A site that mixes prolines and aromatic rings with charged side chains asks two things of a binder: to cover the nonpolar surface, and to find partners for the polar groups that lose their water in the process. Loops complicate the task, because they can adopt more than one shape. Our target, the UPF0235 protein ENK50_12285 from Gammaproteobacteria, presents such a site, and our binder is a nanobody. Every structure and binding outcome here is predicted, not measured.

Target sequence: MNGGGSAAWYRWEGDDLLLSLRVQPRASRDGFVAPHGDSYKIRITAPPVEGKANAHLLRFLARAFGVGRRDVTLTSGGNSRNKGVRIHAPRRLPIPVEHP

Starting nanobody: EVQLVESGGGVVQPGGSLRLSCAASGFTFSKYSLYWYRQAAGIERELIASIFRDGITYYVDSVKGRFTISRDNSENTMYLQMNSLRAEDTGLYYCAAFRPRSSRGSFGNGKFYWGQGTLVTVSS

The predicted pose of the binder on its target:
Amino acid sequence: MNGGGSAAWYRWEGDDLLLSLRVQPRASRDGFVAPHGDSYKIRITAPPVEGKANAHLLRFLARAFGVGRRDVTLTSGGNSRNKGVRIHAPRRLPIPVEHP
Amino acid sequence: EVQLVESGGGVVQPGGSLRLSCAASGFTFSKYSLYWYRQAAGIERELIASIFRDGITYYVDSVKGRFTISRDNSENTMYLQMNSLRAEDTGLYYCAAFRPRSSRGSFGNGKFYWGQGTLVTVSS
Repeated sequence: MNGGGSAAWYRWEGDDLLLSLRVQPRASRDGFVAPHGDSYKIRITAPPVEGKANAHLLRFLARAFGVGRRDVTLTSGGNSRNKGVRIHAPRRLPIPVEHP
Repeated sequence: EVQLVESGGGVVQPGGSLRLSCAASGFTFSKYSLYWYRQAAGIERELIASIFRDGITYYVDSVKGRFTISRDNSENTMYLQMNSLRAEDTGLYYCAAFRPRSSRGSFGNGKFYWGQGTLVTVSS
């Protein structure tokens, strides 16, 4: 159970993709940046107001991964730049993620 | 030692074309997914195109239809064909390679290997 076998910024749980993200708010545009430690860095235009930043993030991810908004949920980090996200059955994989 | 070396950058007018190459050494090329990133002035680098080990590709909307990523595993080289170039495409273009560490079917902590970048300037 020690973290020695952990995935980088992603792992699969059945059809669900779980992501570990580092979020930069107040960017000039939404986008996927690059790996950042064990997370993938992403930037969003929304201000760092918790509810607004989270809603914007989840909407951006739904569009990028080709799913509906209800298929993307925040699993951790509600008031943190380090966020966990679950994406059900993504139709696109815009960042470095290997298929199971 | 892992090495990624980009080439093919240069100055081109809007509407022009360039072909970037990324020559790789120091690892088993066919086992890696490969990526092109670009870094415009004042912006942190961003992913623009991906090609996975199975040949599946992904493009961000701003380059889709204009750019084509490809790989030649026999030459350990990845390419980016860039057509219909615009001023907004100006930046440093980096290739990257990724293989997740996996020993028991779990994906482990993987590492991106970066190239040094090649400059593309689109100016009228």

Residues are numbered sequentially along each chain, not by an antibody scheme. Each trial mutates the best nanobody so far, called the parent, in or around its three variable loops, CDR1 to CDR3.

Trial 1 makes F98T in CDR3, where the phenylalanine rests against target Y10 and P96. The variant's interface is predicted to bind worse, so the parent stays. No reliable pose emerges. Threonine, small and partly polar, probably gives up nonpolar contact without offering anything in return.

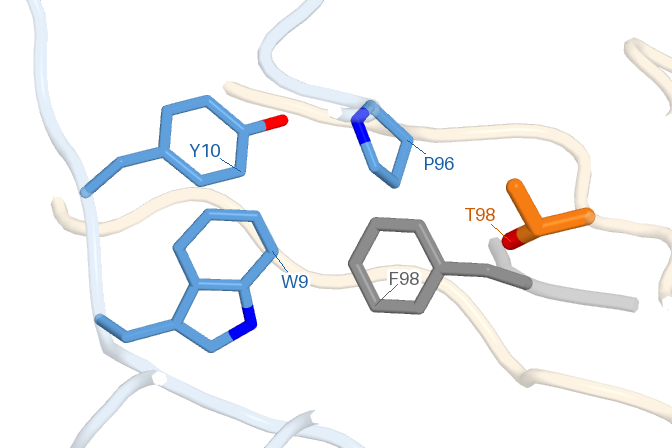
F98T beside target W9, Y10 and P96, with the old side chain gray, the new one orange and target residues blue. The close-ups each come from a single predicted structure, whose polar contacts are dashed; the text counts only contacts that most of the models share.

Trial 2 makes F107N, replacing a CDR3 ring that lies against target Y10 and E98. The prediction classes this mutant as strongly affinity-reducing, and it is dropped. The variant cannot be placed with confidence, suggesting that the starting pose depends on packing that a small amide cannot supply.

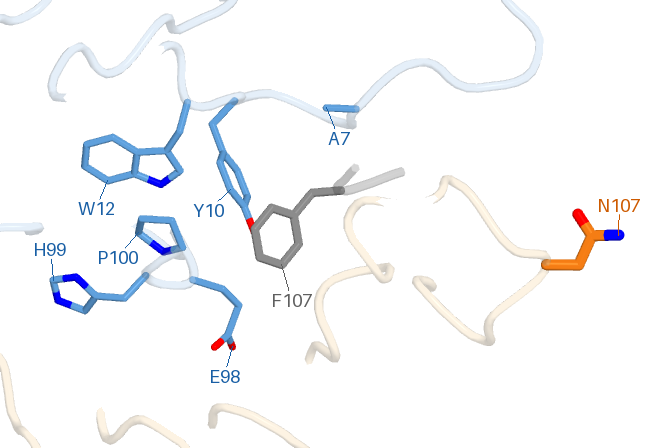
F107N laid onto the parent's pose, near target Y10, W12 and E98.

Trial 3 combines R53P/F107G, changing that same ring and a CDR2 arginine that forms a salt bridge with target E98. We'd expect binding to be far weaker than the parent's, so neither mutation is kept. There is no dependable pose to inspect. Lost charge pairing, lost packing and altered loop flexibility could all contribute.

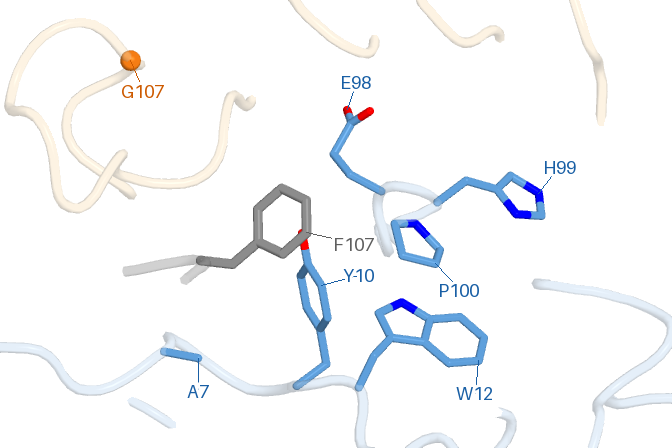
F107G laid onto the parent's pose, near target Y10, W12 and E98.

Trial 4 makes S106L at a CDR3 position with no lasting target contact. The modelled complex seems just as tightly bound, and the parent stays. Leucine finds no steady partner either, and a nonpolar side chain presumably earns little unless it has a surface to cover.

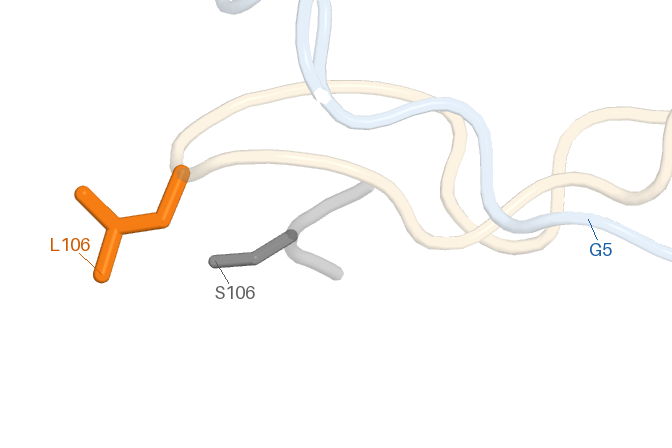
S106L, shown with target G5.

Trial 5 makes S33D in CDR1, where the serine hydrogen-bonds to target E98. Against the target, the variant is predicted to perform far worse than the parent and is set aside. Its pose is uncertain, but repulsion is a plausible cause: aspartate would put a negative charge beside the glutamate.

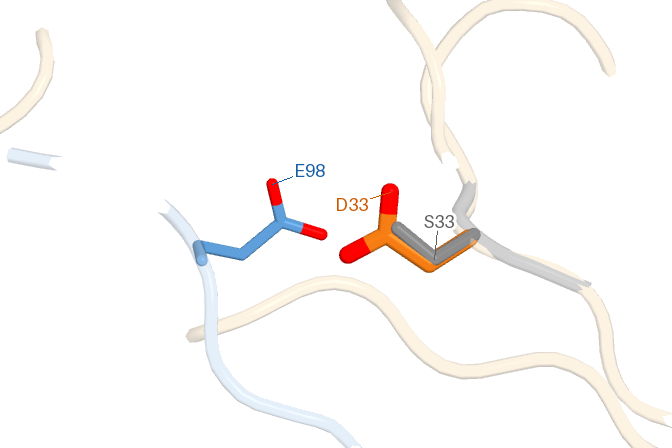
S33D laid onto the parent's pose, beside target E98.

Trial 6 makes S50I/R53S in CDR2. The serine grazes target P94, while the arginine pairs with target E98. Our calculations indicate that the combination strongly disfavors complex formation, so the parent stands. With no trustworthy pose, we cannot separate possible crowding by the branched isoleucine from removal of the arginine.

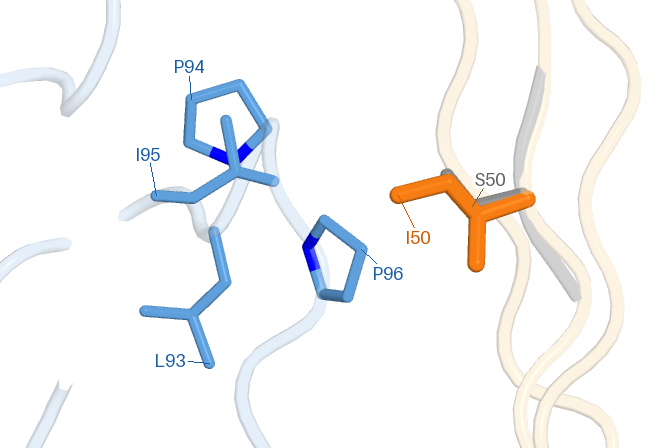
S50I laid onto the parent's pose, alongside target L93, P94, I95 and P96.

Trial 7 makes I56D/F112I. In CDR2, I56 has no steady partner, while F112 in CDR3 sits against target W9, P35 and P96. The interface is predicted to bind better, and this variant becomes the parent.

I112 keeps those same neighbors, so a ring seems unnecessary there, and D56 makes no stable contact. Elsewhere, binder Y35, Y58 and K111 gain packing against target I95, A64 and G4, respectively. Binder R53 loses its salt bridge to target E98, binder E44 its backbone hydrogen bond to target R43, and binder W114 its contact with target A34. The interface may be settling into a better fit, though neither mutation can be credited alone.

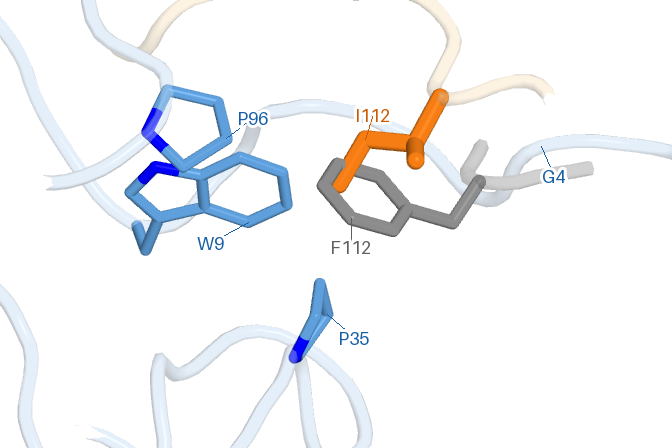
F112I among target G4, W9, P35 and P96.

Trial 8 makes G108N in CDR3, where the glycine shares a backbone hydrogen bond with target A7. The mutant's predicted class is affinity-neutral, and it is not carried forward. Asparagine only brushes target A7 and E98, and binder F107 loses its packing on target A8, W9 and Y10. The contacts do not explain why these losses cost so little.

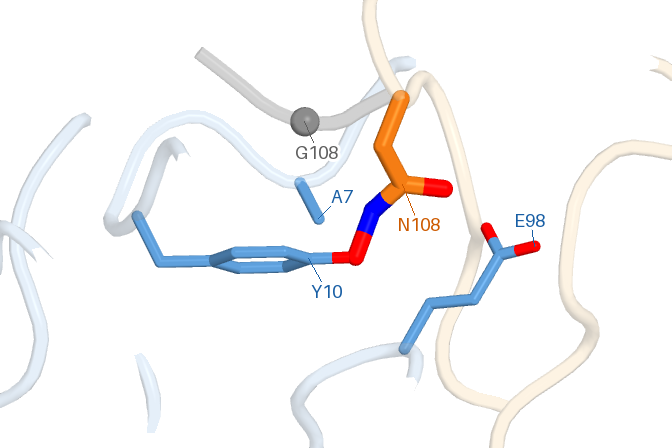
G108N near target A7, Y10 and E98.

Trial 9 makes Y35P/S50N. The CDR1 tyrosine lies on target I95 and P96, and the CDR2 serine now hydrogen-bonds to the backbone of target P94. We'd expect much weaker binding than the parent's, and the pair is discarded. No convincing pose results. Both mutations may disturb the hold on the same target loop, and proline could also distort the binder's own backbone.

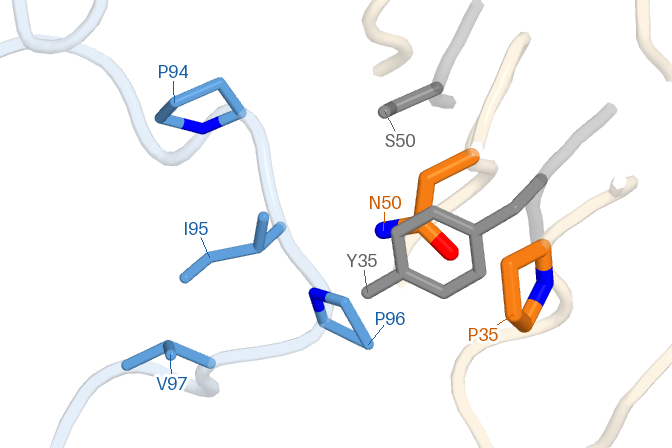
Y35P/S50N beside target P94, I95, P96 and V97.

Trial 10 makes K111N in CDR3, where the lysine leans on target G4. The modelled complex seems more tightly bound, so N111 joins D56 and I112 in the parent. The asparagine itself only skims target G5 and S6. However, binder I112 gains a backbone-to-backbone hydrogen bond with target G5, while binder S33 gains a hydrogen bond and R53 a salt bridge, both with target E98. The benefit therefore looks indirect, perhaps arising from how the loop sits.

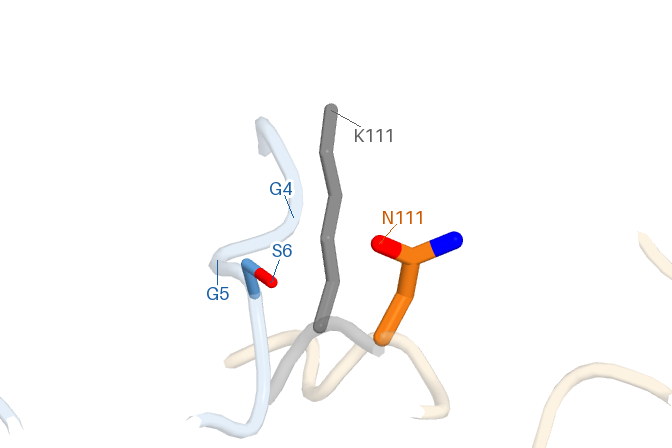
K111N next to target G4, G5 and S6.

Trial 11 makes G110A, at a CDR3 glycine whose backbone hydrogen-bonds to that of target A7. The variant is predicted to perform far worse than the parent, which is retained. The pose moves, and alanine is left with a glancing contact to target Y10. Binder R45, F98 and F107 lose their packing on target A34, A7 and A8, respectively. Glycine fits tight spaces and permits unusual backbone angles, so even an added methyl group may upset this loop.

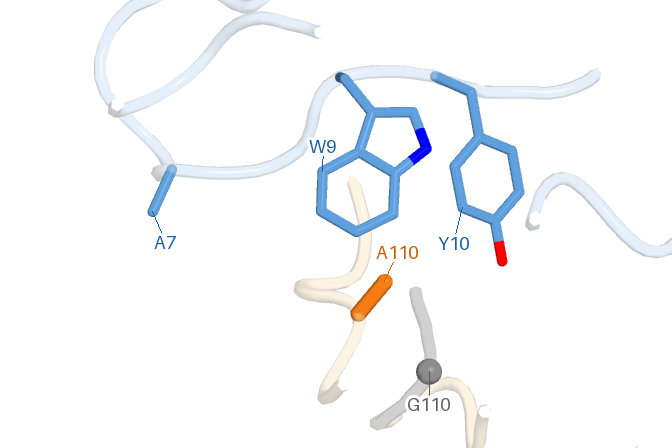
G110A near target A7, W9 and Y10.

Trial 12 makes R53Y, changing only the CDR2 arginine paired with target E98. Our calculations indicate that this disfavors complex formation, so arginine stays. Tyrosine just reaches target H99. Binder Y58 gains contact with target F32, but binder R45, L47 and W114 lose theirs with target A34, P94 and P35, respectively. A neutral ring probably suits this acidic neighborhood less well than a flexible, positive side chain.

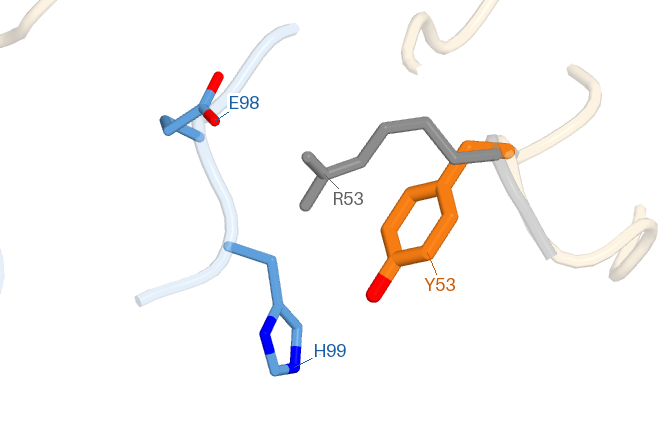
R53Y beside target E98 and H99.

Trial 13 makes P100Y/N111Q in CDR3. The binder's proline rests on target E98, and its asparagine lightly touches target G5 and S6. The interface is predicted to bind about as well as before, leaving the parent unchanged.

Tyrosine contacts target Y10, E98 and P100 and adds a backbone hydrogen bond to that glutamate, while glutamine meets target G4. Meanwhile, binder S33 loses its bond to target E98, and binder I112 and W114 lose contact with target W9 and P35, respectively. Local gains appear to be offset elsewhere, a reason to inspect the whole interface after any mutation.

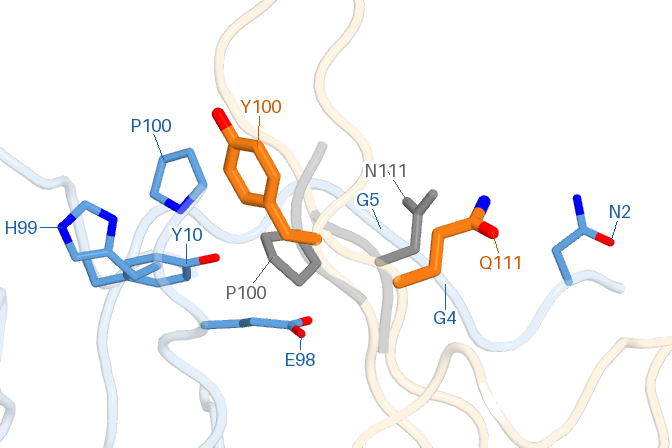
P100Y/N111Q with target G4, G5, Y10, E98 and P100.

Trial 14 makes F98P in CDR3, where the ring now contacts target A7, Y10, P96 and V97. The modelled complex seems far more tightly bound, and the variant becomes the parent.

The pose shifts, with the new proline resting on target P96 alone. Binder Y35 gains packing on target P94 and hydrogen bonds to the backbone of target L93 and I95. Binder S33 gives up its bond to target E98, and binder Y37 and R45 leave target A34. Since threonine at position 98 is unfavorable, albeit in an earlier parent, smaller size alone is an unlikely explanation. Proline's constrained backbone may favor a pose in which binder Y35 engages the target loop more fully.

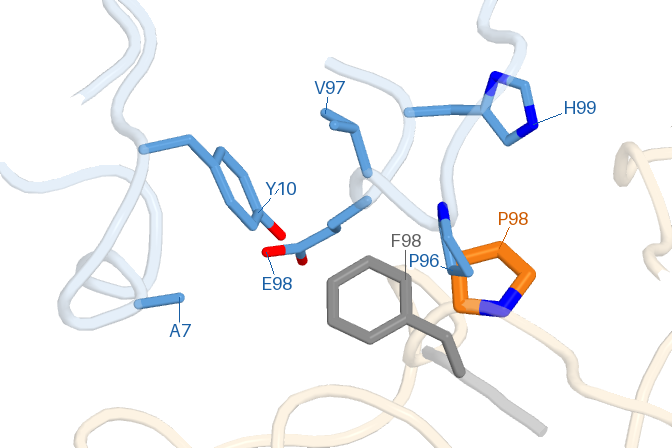
F98P among target A7, Y10, P96 and V97.

Trial 15 makes Y32N in CDR1, where the tyrosine lies against target H99. We'd expect binding on par with the parent's, and the mutation is not kept. Asparagine has no persistent contact, but binder R53 gains a hydrogen bond to the same histidine, which may compensate.

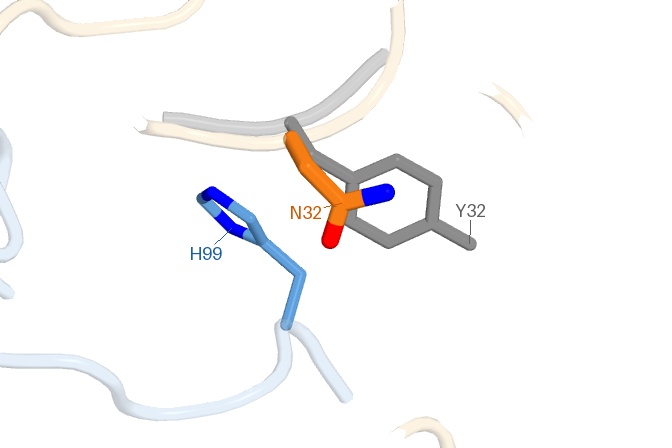
Y32N beside target H99.

Trial 16 makes F107G/N111K in CDR3. In the current pose, F107 has no steady partner, while N111 sits against target A7 and W9. The variant is predicted to perform on par with the parent, which stays. Neither new residue holds a target contact. Compared with trials 2 and 3, removing the ring now seems harmless, probably because the shifted pose no longer uses it.

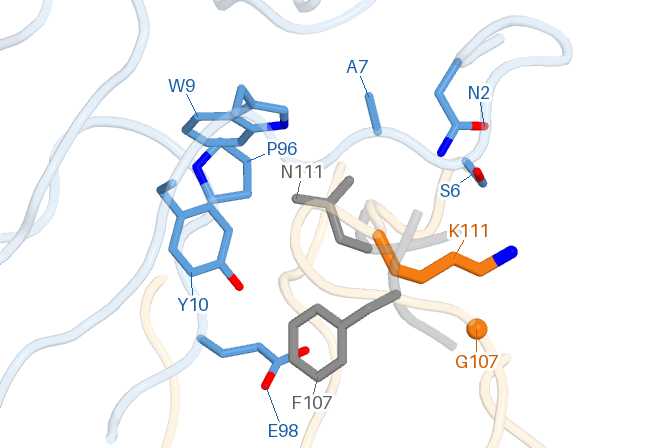
F107G/N111K with target A7, W9, Y10 and E98.

Trial 17 makes P100Q, at a CDR3 proline that now only grazes target E98. Our calculations indicate a neutral effect on complex formation, so proline remains. Glutamine touches the same residue just as lightly, suggesting that little depends on this side chain.

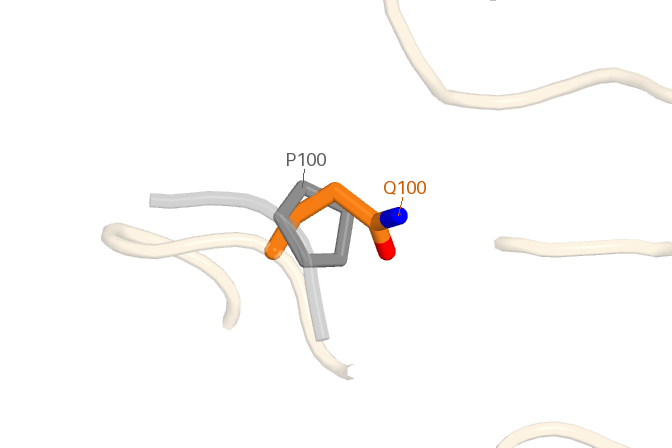
P100Q, with no target residue close enough to be drawn.

Trial 18 makes Y32H/P100K, changing the CDR1 tyrosine on target H99 and the CDR3 proline at the edge of target E98. The interface is predicted to bind no differently, and the parent is retained. Histidine has no steady contact, while lysine and binder P98 both pack against target E98. Binder R53 gains a hydrogen bond to target H99, and binder I112 loses target W9. The lysine forms no salt bridge, so merely placing opposite charges nearby seems insufficient.

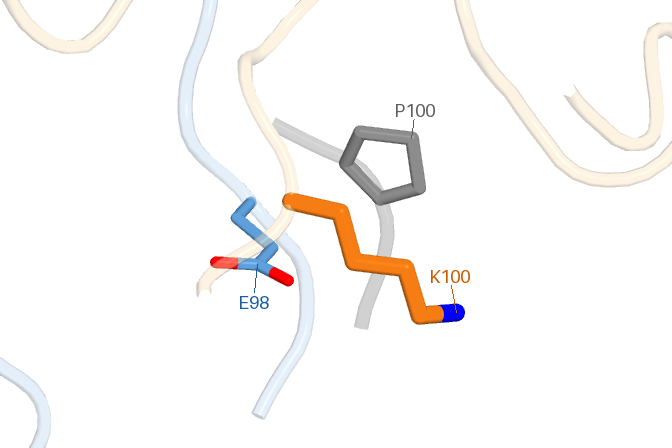
P100K beside target E98.

Trial 19 makes F52L/Y58F in CDR2. F52 covers target R92, L93 and P94, and binder Y58 contacts target F32, A64 and P94. The prediction classes the mutant as strongly affinity-reducing, and it is rejected.

F58 keeps the tyrosine's partners, but L52 no longer reaches target P94, and binder S50 loses its hydrogen bond to that proline's backbone. New contacts from binder L47 to target P94 and binder P98 to target E98 apparently do not compensate. A poorer fit around target P94 is a plausible cause, although the missing ring and missing hydroxyl are not tested separately.

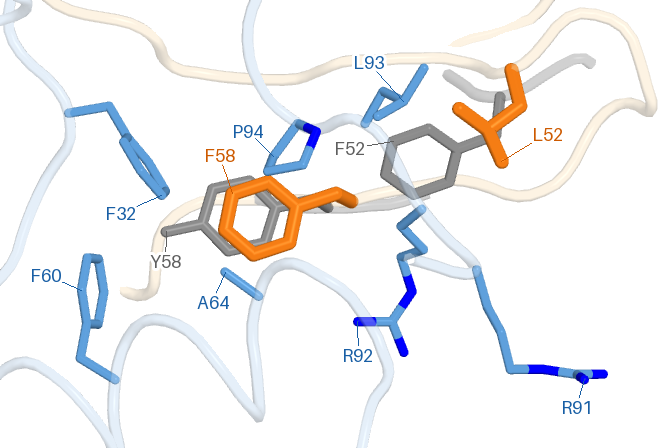
F52L/Y58F with target F32, A64, R92, L93 and P94.

The best design overall is the one from trial 14, carrying I56D/F98P/K111N/F112I. It is predicted to bind far better than the starting nanobody, with a confidently modelled interface.

Final sequence: EVQLVESGGGVVQPGGSLRLSCAASGFTFSKYSLYWYRQAAGIERELIASIFRDGDTYYVDSVKGRFTISRDNSENTMYLQMNSLRAEDTGLYYCAAPRPRSSRGSFGNGNIYWGQGTLVTVSS

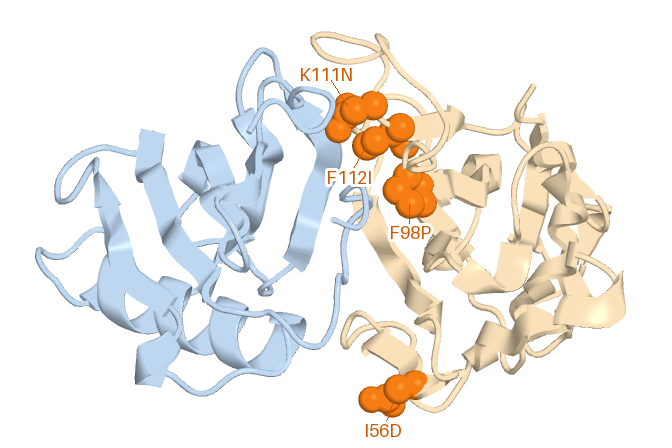
The whole final complex, with the target pale blue, the binder pale orange and the side chains changed by I56D/F98P/K111N/F112I as orange spheres.

For this target, the predictions favor a close fit along its loop from R92 to P96, combining nonpolar cover with hydrogen bonds to the backbone. Binder Y35 and S50 supply those bonds, and the rings of binder Y35, F52 and Y58 surround target P94. Proline at binder position 98 and isoleucine at 112 meet target P96, with the isoleucine also reaching target W9 and P35. Asparagine is favored over lysine at binder position 111 before the pose shifts, though less clearly afterward.

Around that core, the final model pairs acidic binder residues with basic target ones: E44 with target K41, E46 with target R29 and R43, and D56 with target R92. In the binder's framework, Y37 hydrogen-bonds to target Y40, and L47 to the backbone of target F32. None of these contacts is tested alone.

The predictions favor keeping binder G110 and R53, and they argue against an acid at binder position 33 near target E98 or substitutions that loosen the hold around target P94. The mutations tried at binder positions 32, 100, 106 and 108 bring no predicted gain. Binder F107 appears important in the starting pose and dispensable in the final one, so each side chain is best judged in the pose it currently serves.